The starting design was a nanobody that sat on its target, a bacterial CULT domain-containing protein, mainly through CDR2 and CDR3.

Target sequence: MIRCRACGAPITRRAWAIRVRDAHEHTVFNPAGLVFRIGCFVEAPGVRPFGPRSTAFSWFPGHAWMVSACAGCGCHLGWLFLAEPSAPGAPARPPVFHGLVLDRLVEGAGDSPSTPSA

Starting nanobody: QVQLVESGGGLVQAGGSLRLSCAVSGRTSDSWPMGWFRQAPGKEREFVAGIIYSAGLIYVADSAKGRFTISRDNAKNSVYLQMDSLKPEDTALYYCAASPSVREFFSGFRGPSAYWGQGTQVTVSS

This is the structural model for those sequences.
């Protein structure tokens, strides 16, 4: 289980990792020059998208994005990418995927109610 | 403990410019939503501009588009509202808001995790 680093809520699973543009991980920059290492996932039930859809500065051509936040604590975890209508004959691309900021996630050992391991 | 203190308000003639500052003390991050709101006498408080710096998101209310610019300086831990082409209708008390939650940004900072400044007065004479 992959969890929110801030609050421990379950976010996604390693088994849902996918490759987009020939890679699972992408190092990207926003317009302010902040660097993110994002991982692509087909499913991320622990996030919720917010705000309107936008194509501005999209790292994945042909996809609009919405900001995604932890459903538990609301911290920013990444973006939901949504494929826009394509020209006839255009290559297939995933219709929906999640780009999650990997250093805001942590992979836990399990769901046990026990104390955190040292 | 997060505290927000606005400054830069004052009296200005129509067509003029002002730059509002929001000094942020305490622990925040570039992922914290931040925004500017205003309230004129007898009116509801309204959104002016907002930023989620780490997400690359800037929103500006329709009444302010093309005239107001929001920015953040992480080194000074400050958020700015540059107001150009000011109109008498811009006269209001301007507030800065912040929250660790993206949810709070889209709800207008109405929940318990929201922080607010005391406001700075902007008066635009005709």
């Amino acid at each position: 289980m992959i969890r929110c680093r801030a609050c421990g809520a379950p976010i996604t699973r390693r088994a849902w990792a996918i490759r987009v543009r020939d890679a699972h991980e992408h190092t990207v920059f926003n317009p302010a020059g902040l660097v993110f290492r994002i991982g692509c996932f087909v499913e991320a039930p622990g996030v919720r998208p917010f705000g309107p859809r936008s194509t501005a500065f999209s790292w994945f051509p042909g996809h609009a994005w919405m900001v995604s936040a932890c459903a538990g604590c609301g911290c920013h975890l990444g973006w939901l990418f949504l494929a826009e209508p394509s020209a006839p004959g255009a290559p297939a691309r995933p219709p929906v995927f999640h780009g999650l900021v990997l250093d805001r996630l942590v992979e836990g050992a399990g769901d046990s109610p026990s104390t955190p391991s040292a | 403990q997060v505290q927000l203190v606005e400054s830069g308000g004052g009296l200005v003639q129509a067509g003029g410019s002002l730059r509002l500052s929001c000094a942020v003390s305490g622990r925040t991050s570039d992922s914290w939503p931040m925004g500017w709101f205003r309230q004129a006498p007898g009116k509801e408080r309204e959104f002016v501009a907002g930023i989620i710096y780490s997400a690359g998101l800037i929103y500006v209310a329709d009444s302010a588009k093309g005239r107001f610019t929001i920015s953040r300086d992480n080194a000074k831990n400050s958020v700015y509202l540059q107001m150009d082409s000011l109109k008498p209708e811009d006269t209001a008390l301007y507030y800065c808001a912040a929250s660790p939650s993206v949810r709070e940004f889209f709800s207008g900072f109405r929940g318990p995790s929201a922080y607010w400044g005391q406001g700075t007065q902007v008066t635009v004479s005709s």

Residues are numbered sequentially along each chain, without an antibody scheme. In CDR2, Tyr53 and Ser54 made backbone hydrogen bonds to target Asn30 and lay against target Ala32, Leu34 and Phe36. In CDR3, Val102 paired its backbone with that of target Gly74 and joined binder Arg103 and Phe106 around target Phe50. All structures and binding changes here were computed, not measured in the lab.

The first candidate, Tyr59His + Arg103Leu, made predicted binding much weaker. Binder Tyr59 had rested on target Pro52, and Arg103 on target Phe50. Shorter side chains may have covered these surfaces less well, but the variant could not be placed reliably.

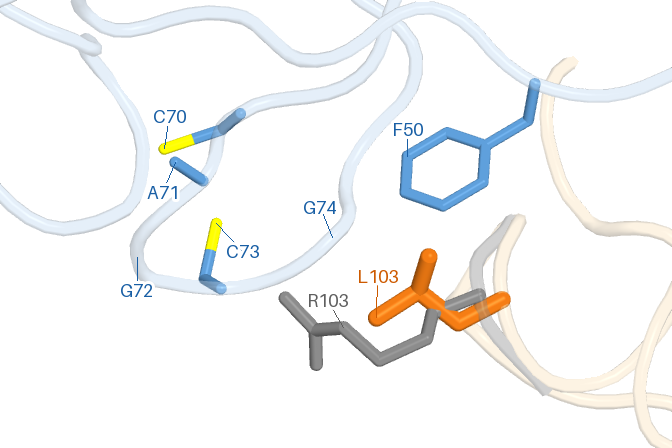
Arg103Leu near target Phe50 and Cys70 to Gly74, with the old side chain gray, the new one orange and target residues blue. These views use one predicted model apiece and draw its polar contacts as dashes; the description keeps to bonds found in a majority of the models.

Ser31Trp + Ser54Phe was predicted to destabilize the complex. Binder Ser31 had only grazed the target, while Ser54 had hydrogen-bonded to target His76. No dependable pose emerged, so crowding by the two rings was only a possible explanation.

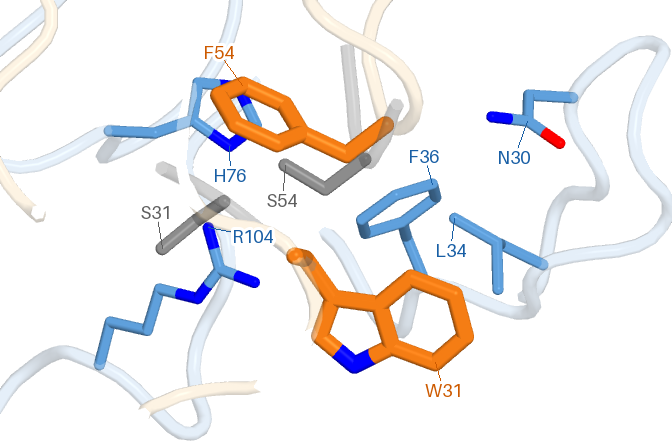
Ser54Phe and Ser31Trp with target Asn30, Leu34, Phe36, His76 and Arg104.

Ser54Asp + Ser113Arg gave a predicted gain and became the best design so far. Asp54 kept the contacts with target Asn30 and Phe36, and traded the hydrogen bond to target His76 for a salt bridge with target Arg104, a natural partner for a carboxylate. Arg113 reached the backbone of target Cys73, where serine had made no lasting contact. Either new interaction could have helped.

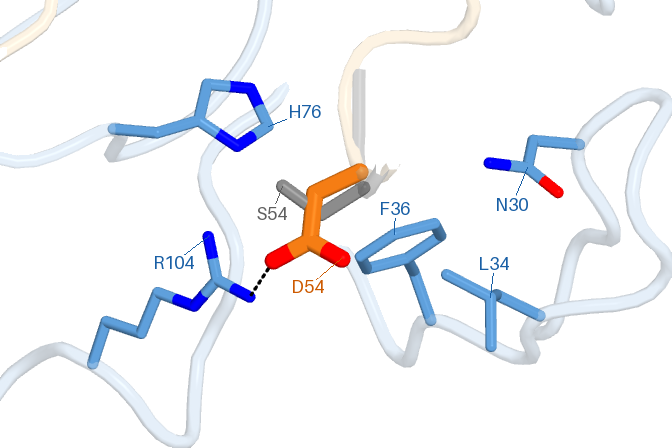
Ser54Asp among target Asn30, Phe36, His76 and Arg104.

With Asp54Leu + Arg103Tyr came a large predicted loss. Leucine could not keep the salt bridge to target Arg104, and tyrosine replaced an arginine that had touched target Phe50 and hydrogen-bonded to the backbone of target Ala71. The new arrangement was too uncertain to interpret.

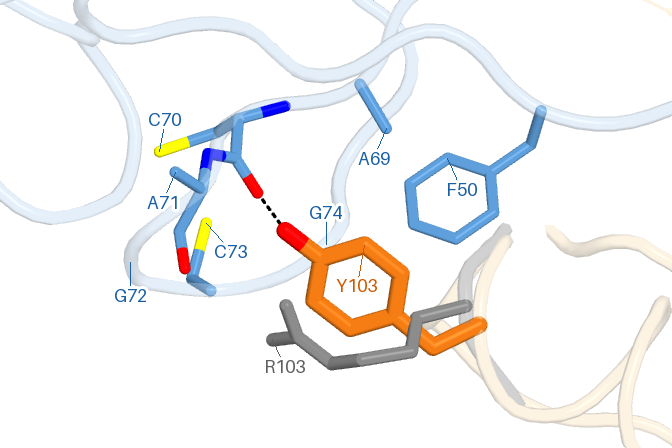
Arg103Tyr beside target Phe50 and Ala69 to Gly74.

Ser101Gln + Phe106Thr was predicted to destabilize the complex severely. Binder Ser101 had sat against target Gly74, and Phe106 across target Phe50 and Gly51. Glutamine may have been too long or threonine too small, though there was no trustworthy pose to check.

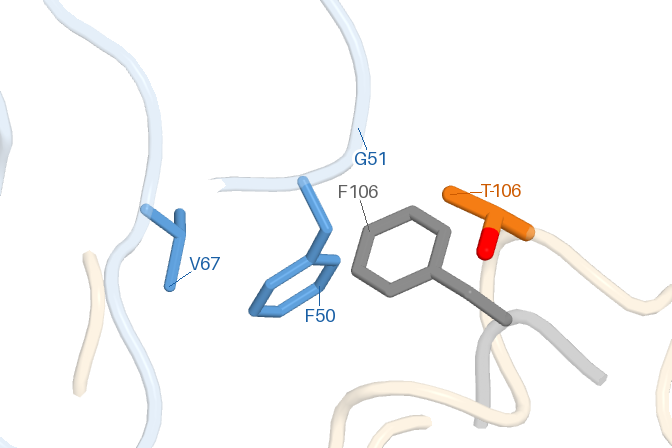
Phe106Thr with target Phe50, Gly51 and Val67.

For Ala55Tyr + Phe106Ile, predicted binding was far weaker. The methyl of binder Ala55 had fitted against target Val67 and His76, where tyrosine might lack room, and isoleucine removed the ring that met target Phe50. The variant's placement remained unresolved.

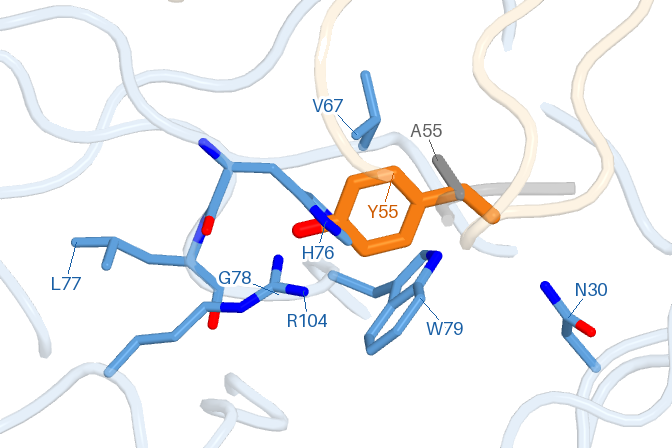
Ala55Tyr, laid onto the earlier design's pose, with target Asn30, Val67, His76 and Trp79.

Ser31Asn + Arg113Leu was predicted to stabilize the complex, and both swaps were carried forward. Neither residue at binder position 31 held a steady contact, and Leu113 merely brushed target Cys73 where arginine had made a hydrogen bond. The contacts did not explain this gain.

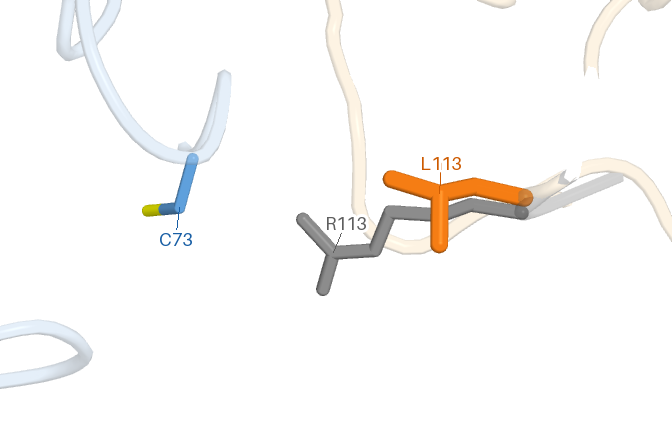
Arg113Leu next to target Cys73.

Tyr53Trp + Val102Leu brought a predicted loss. Trp53 still met target Asn30 and Ala32 but left target Leu34. Leu102 kept its backbone pairing while exchanging target Phe50 for target Val67, which binder Leu57 no longer touched. The larger side chains seemed to shift the packing without improving it.

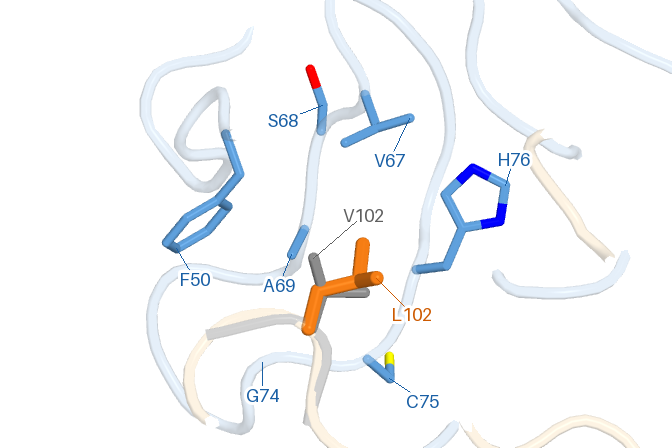
Val102Leu among target Phe50, Val67, Ala69, Gly74 and His76.

Tyr53Phe + Ser101Gly left predicted binding much weaker. Binder Tyr53, which had lain on target Ala32 and Leu34, lost only its hydroxyl, while position 101 lost its side chain beside target Gly74. Glycine may have loosened CDR3, but without a credible pose that remained a guess.

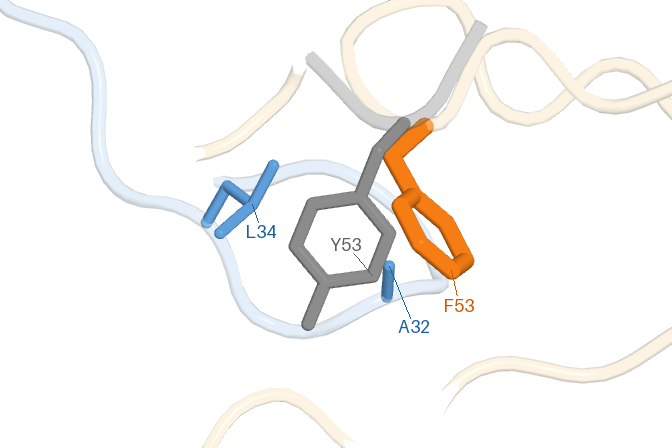
Tyr53Phe with target Ala32 and Leu34.

Tyr53Leu + Tyr59Ser strengthened predicted binding and became the best design so far. Leu53 preserved the contacts with target Asn30, Ala32 and Leu34, so this patch apparently needed no aromatic ring. Ser59 let go of target Pro52, which binder Leu57 took up while leaving target Trp65, and binder Ala55 gained a backbone hydrogen bond to target Trp79. The benefit may have come from this resettling of CDR2.

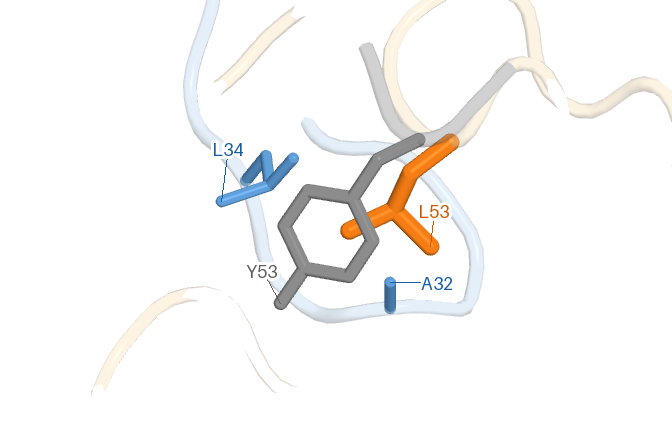
Tyr53Leu with target Ala32 and Leu34.

Ala55Phe + Leu57Val produced a large predicted loss. Phe55 reached target Phe50 but gave up the backbone bond to target Trp79, and the shorter Val57 fell away from target Pro52 and Val67. Binder Leu53 also left target Ala32. New contacts between binder Asp54 and target His76 evidently did not compensate.

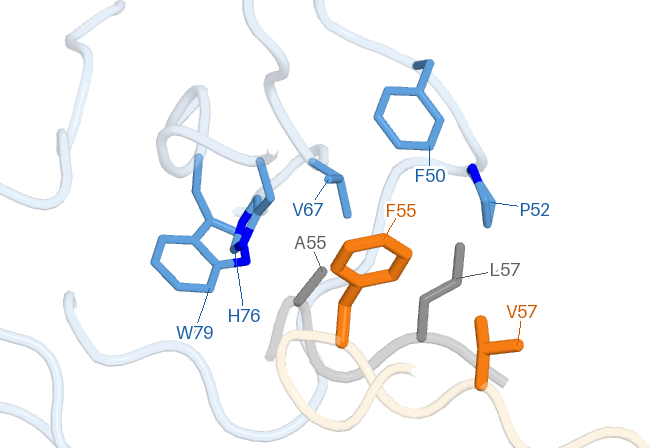
Ala55Phe and Leu57Val with target Phe50, Pro52, Val67, His76 and Trp79.

Arg103Thr + Phe106Thr was predicted to destabilize the complex greatly. Both original side chains had leaned on target Phe50, and two short threonines probably could not cover that ring. No reliable binding geometry was found.

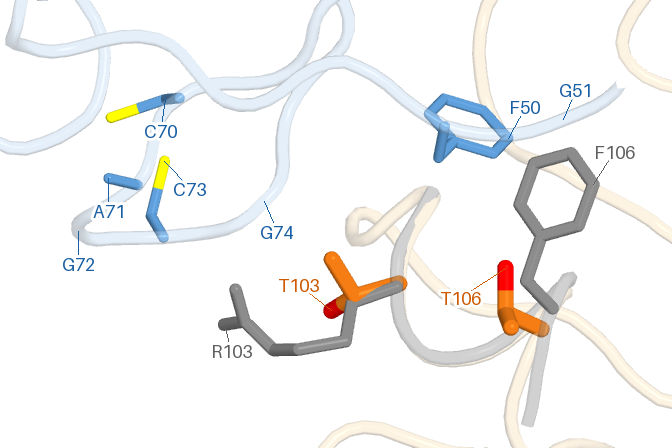
Arg103Thr and Phe106Thr near target Phe50, Gly51 and Cys70 to Gly74.

After Ala55Ile + Arg103Ile, predicted binding was again far weaker. Ile103 still touched target Phe50 and added target Ala69, but CDR2 lost its bond to target Trp79 and its packing on target Ala32, Leu34 and Pro52. That pattern suggested that the branched Ile55 displaced the loop, although neither swap was tried alone.

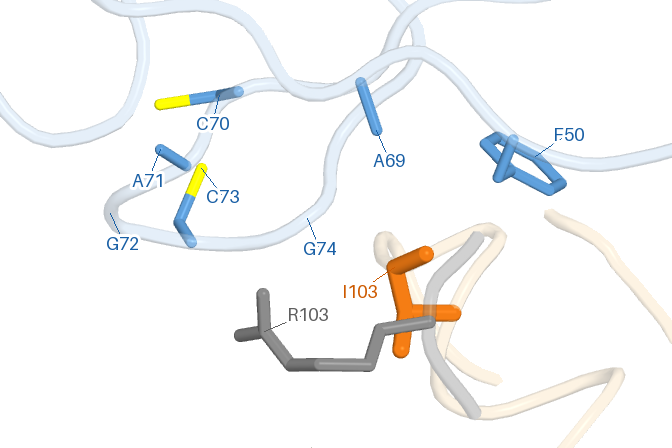
Arg103Ile beside target Phe50 and Ala69 to Gly74.

Asn31Met + Gly56Ala weakened predicted binding. Both positions had scarcely reached the target, and now Met31 lay on target Leu34 and Ala56 on target Pro31. However, binder Ala55 lost its backbone bond to target Trp79. The added packing may have cost a loop shape that glycine allowed.

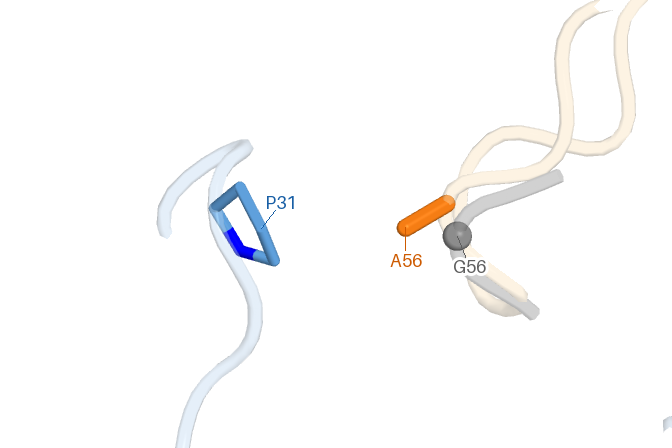
Gly56Ala next to target Pro31.

Leu53Tyr + Asp54Ser, which restored two starting residues, gave a predicted loss. Tyr53 had the same partners as leucine. Ser54 regained the hydrogen bond to target His76 but lacked both the salt bridge to target Arg104 and the backbone bond to target Asn30. The contacts thus pointed toward position 54, without isolating it.

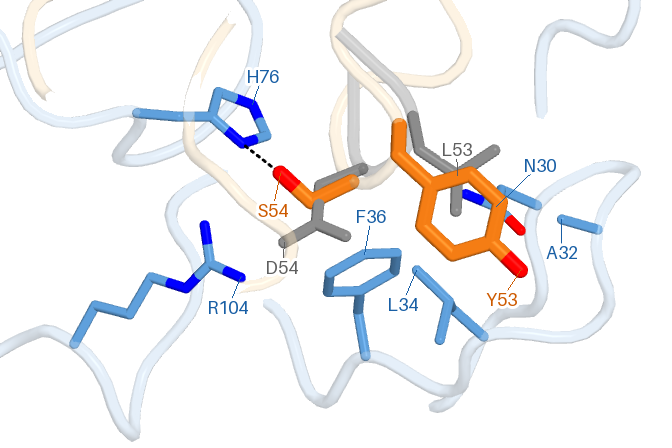
Asp54Ser and Leu53Tyr with target Asn30, Ala32, Leu34, Phe36, His76 and Arg104.

Ser101Thr + Phe106Tyr was predicted to destabilize the complex sharply. Both new residues kept their predecessors' partners, but binder Arg103 moved from target Phe50 to target Gly74. An extra methyl and hydroxyl may have disturbed a close fit, though the contacts hardly explained so large a loss.

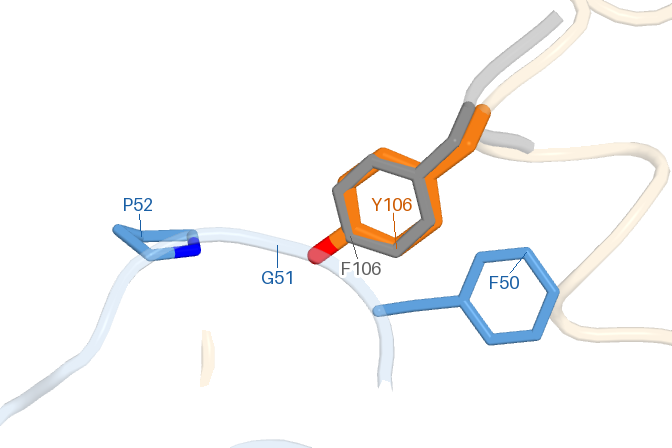
Phe106Tyr with target Phe50, Gly51 and Pro52.

Ser101Asp + Arg103Tyr also led to a large predicted loss. Asp101 only skimmed target Cys73 and Gly74, whereas serine had nestled against the glycine. Tyr103 touched target Phe50 and Gly74, and binder Asn31 picked up target His76. A carboxylate without a positive partner may have been costly, or tyrosine a poor substitute for the flexible arginine.

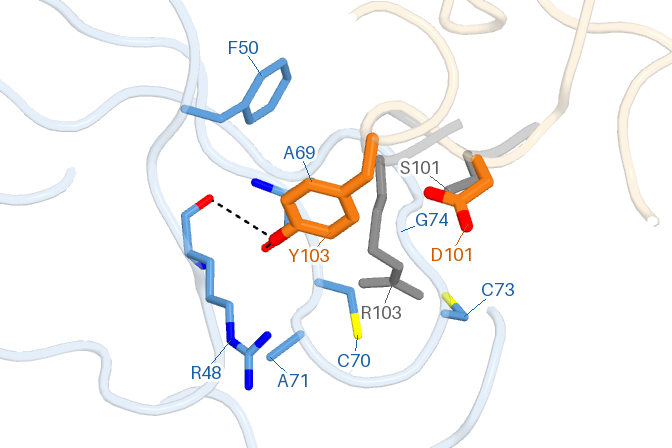
Arg103Tyr and Ser101Asp near target Arg48, Phe50, Cys73 and Gly74.

Leu57Tyr + Leu113Arg made predicted binding stronger, and both swaps were kept. Tyr57 met target Pro52 and Val67 as leucine had, perhaps more favorably, since aromatic rings stack well on proline. Arg113 restored the hydrogen bond to the backbone of target Cys73. Because an earlier candidate had improved while losing that arginine, its own contribution remained uncertain.

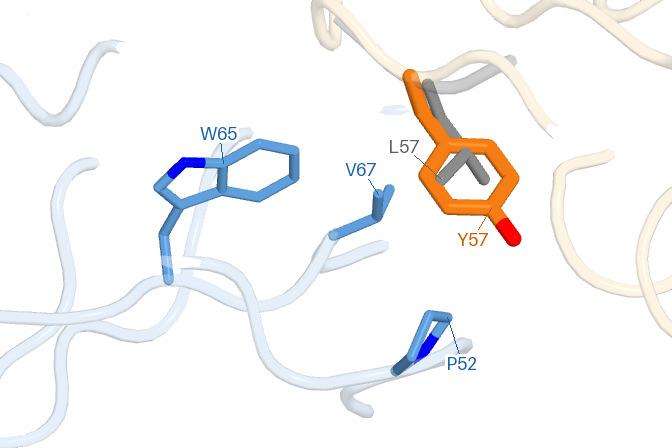
Leu57Tyr with target Pro52, Trp65 and Val67.

That candidate was the best overall, with predicted binding far stronger than at the start. It carried Ser31Asn + Tyr53Leu + Ser54Asp + Leu57Tyr + Tyr59Ser + Ser113Arg.

Final nanobody: QVQLVESGGGLVQAGGSLRLSCAVSGRTSDNWPMGWFRQAPGKEREFVAGIILDAGYISVADSAKGRFTISRDNAKNSVYLQMDSLKPEDTALYYCAASPSVREFFSGFRGPRAYWGQGTQVTVSS

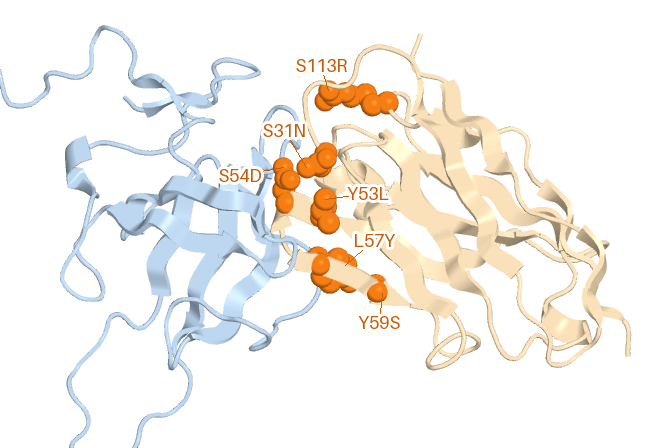
The whole final complex, with the target pale blue, the binder pale orange and the side chains that differ from the start as orange spheres.

Against this target, the predictions favor a CDR2 that lies close enough for backbone hydrogen bonds to target Asn30 and Trp79. Its preferred side chains are a medium hydrophobe, Leu53, on target Ala32 and Leu34; an acid, Asp54, facing target Arg104; the small Ala55 and Gly56; and a residue large enough to span target Pro52 and Val67, such as Tyr57. In CDR3 they favor the original set: a small Ser101 and a compact Val102 against target Gly74, with Val102, Arg103 and Phe106 around target Phe50. Binder Arg113 offers a peripheral hydrogen bond but appears optional, and binder positions 31 and 59 need not hold the target.

Since swaps always came in pairs, these preferences are inferences. The predictions argue against adding bulk at binder positions 55, 56 and 102, removing the acid at 54 or shortening 57. They argue most consistently against replacing binder Ser101, Arg103 or Phe106, as every candidate that did so, however conservatively, suffered a large predicted loss.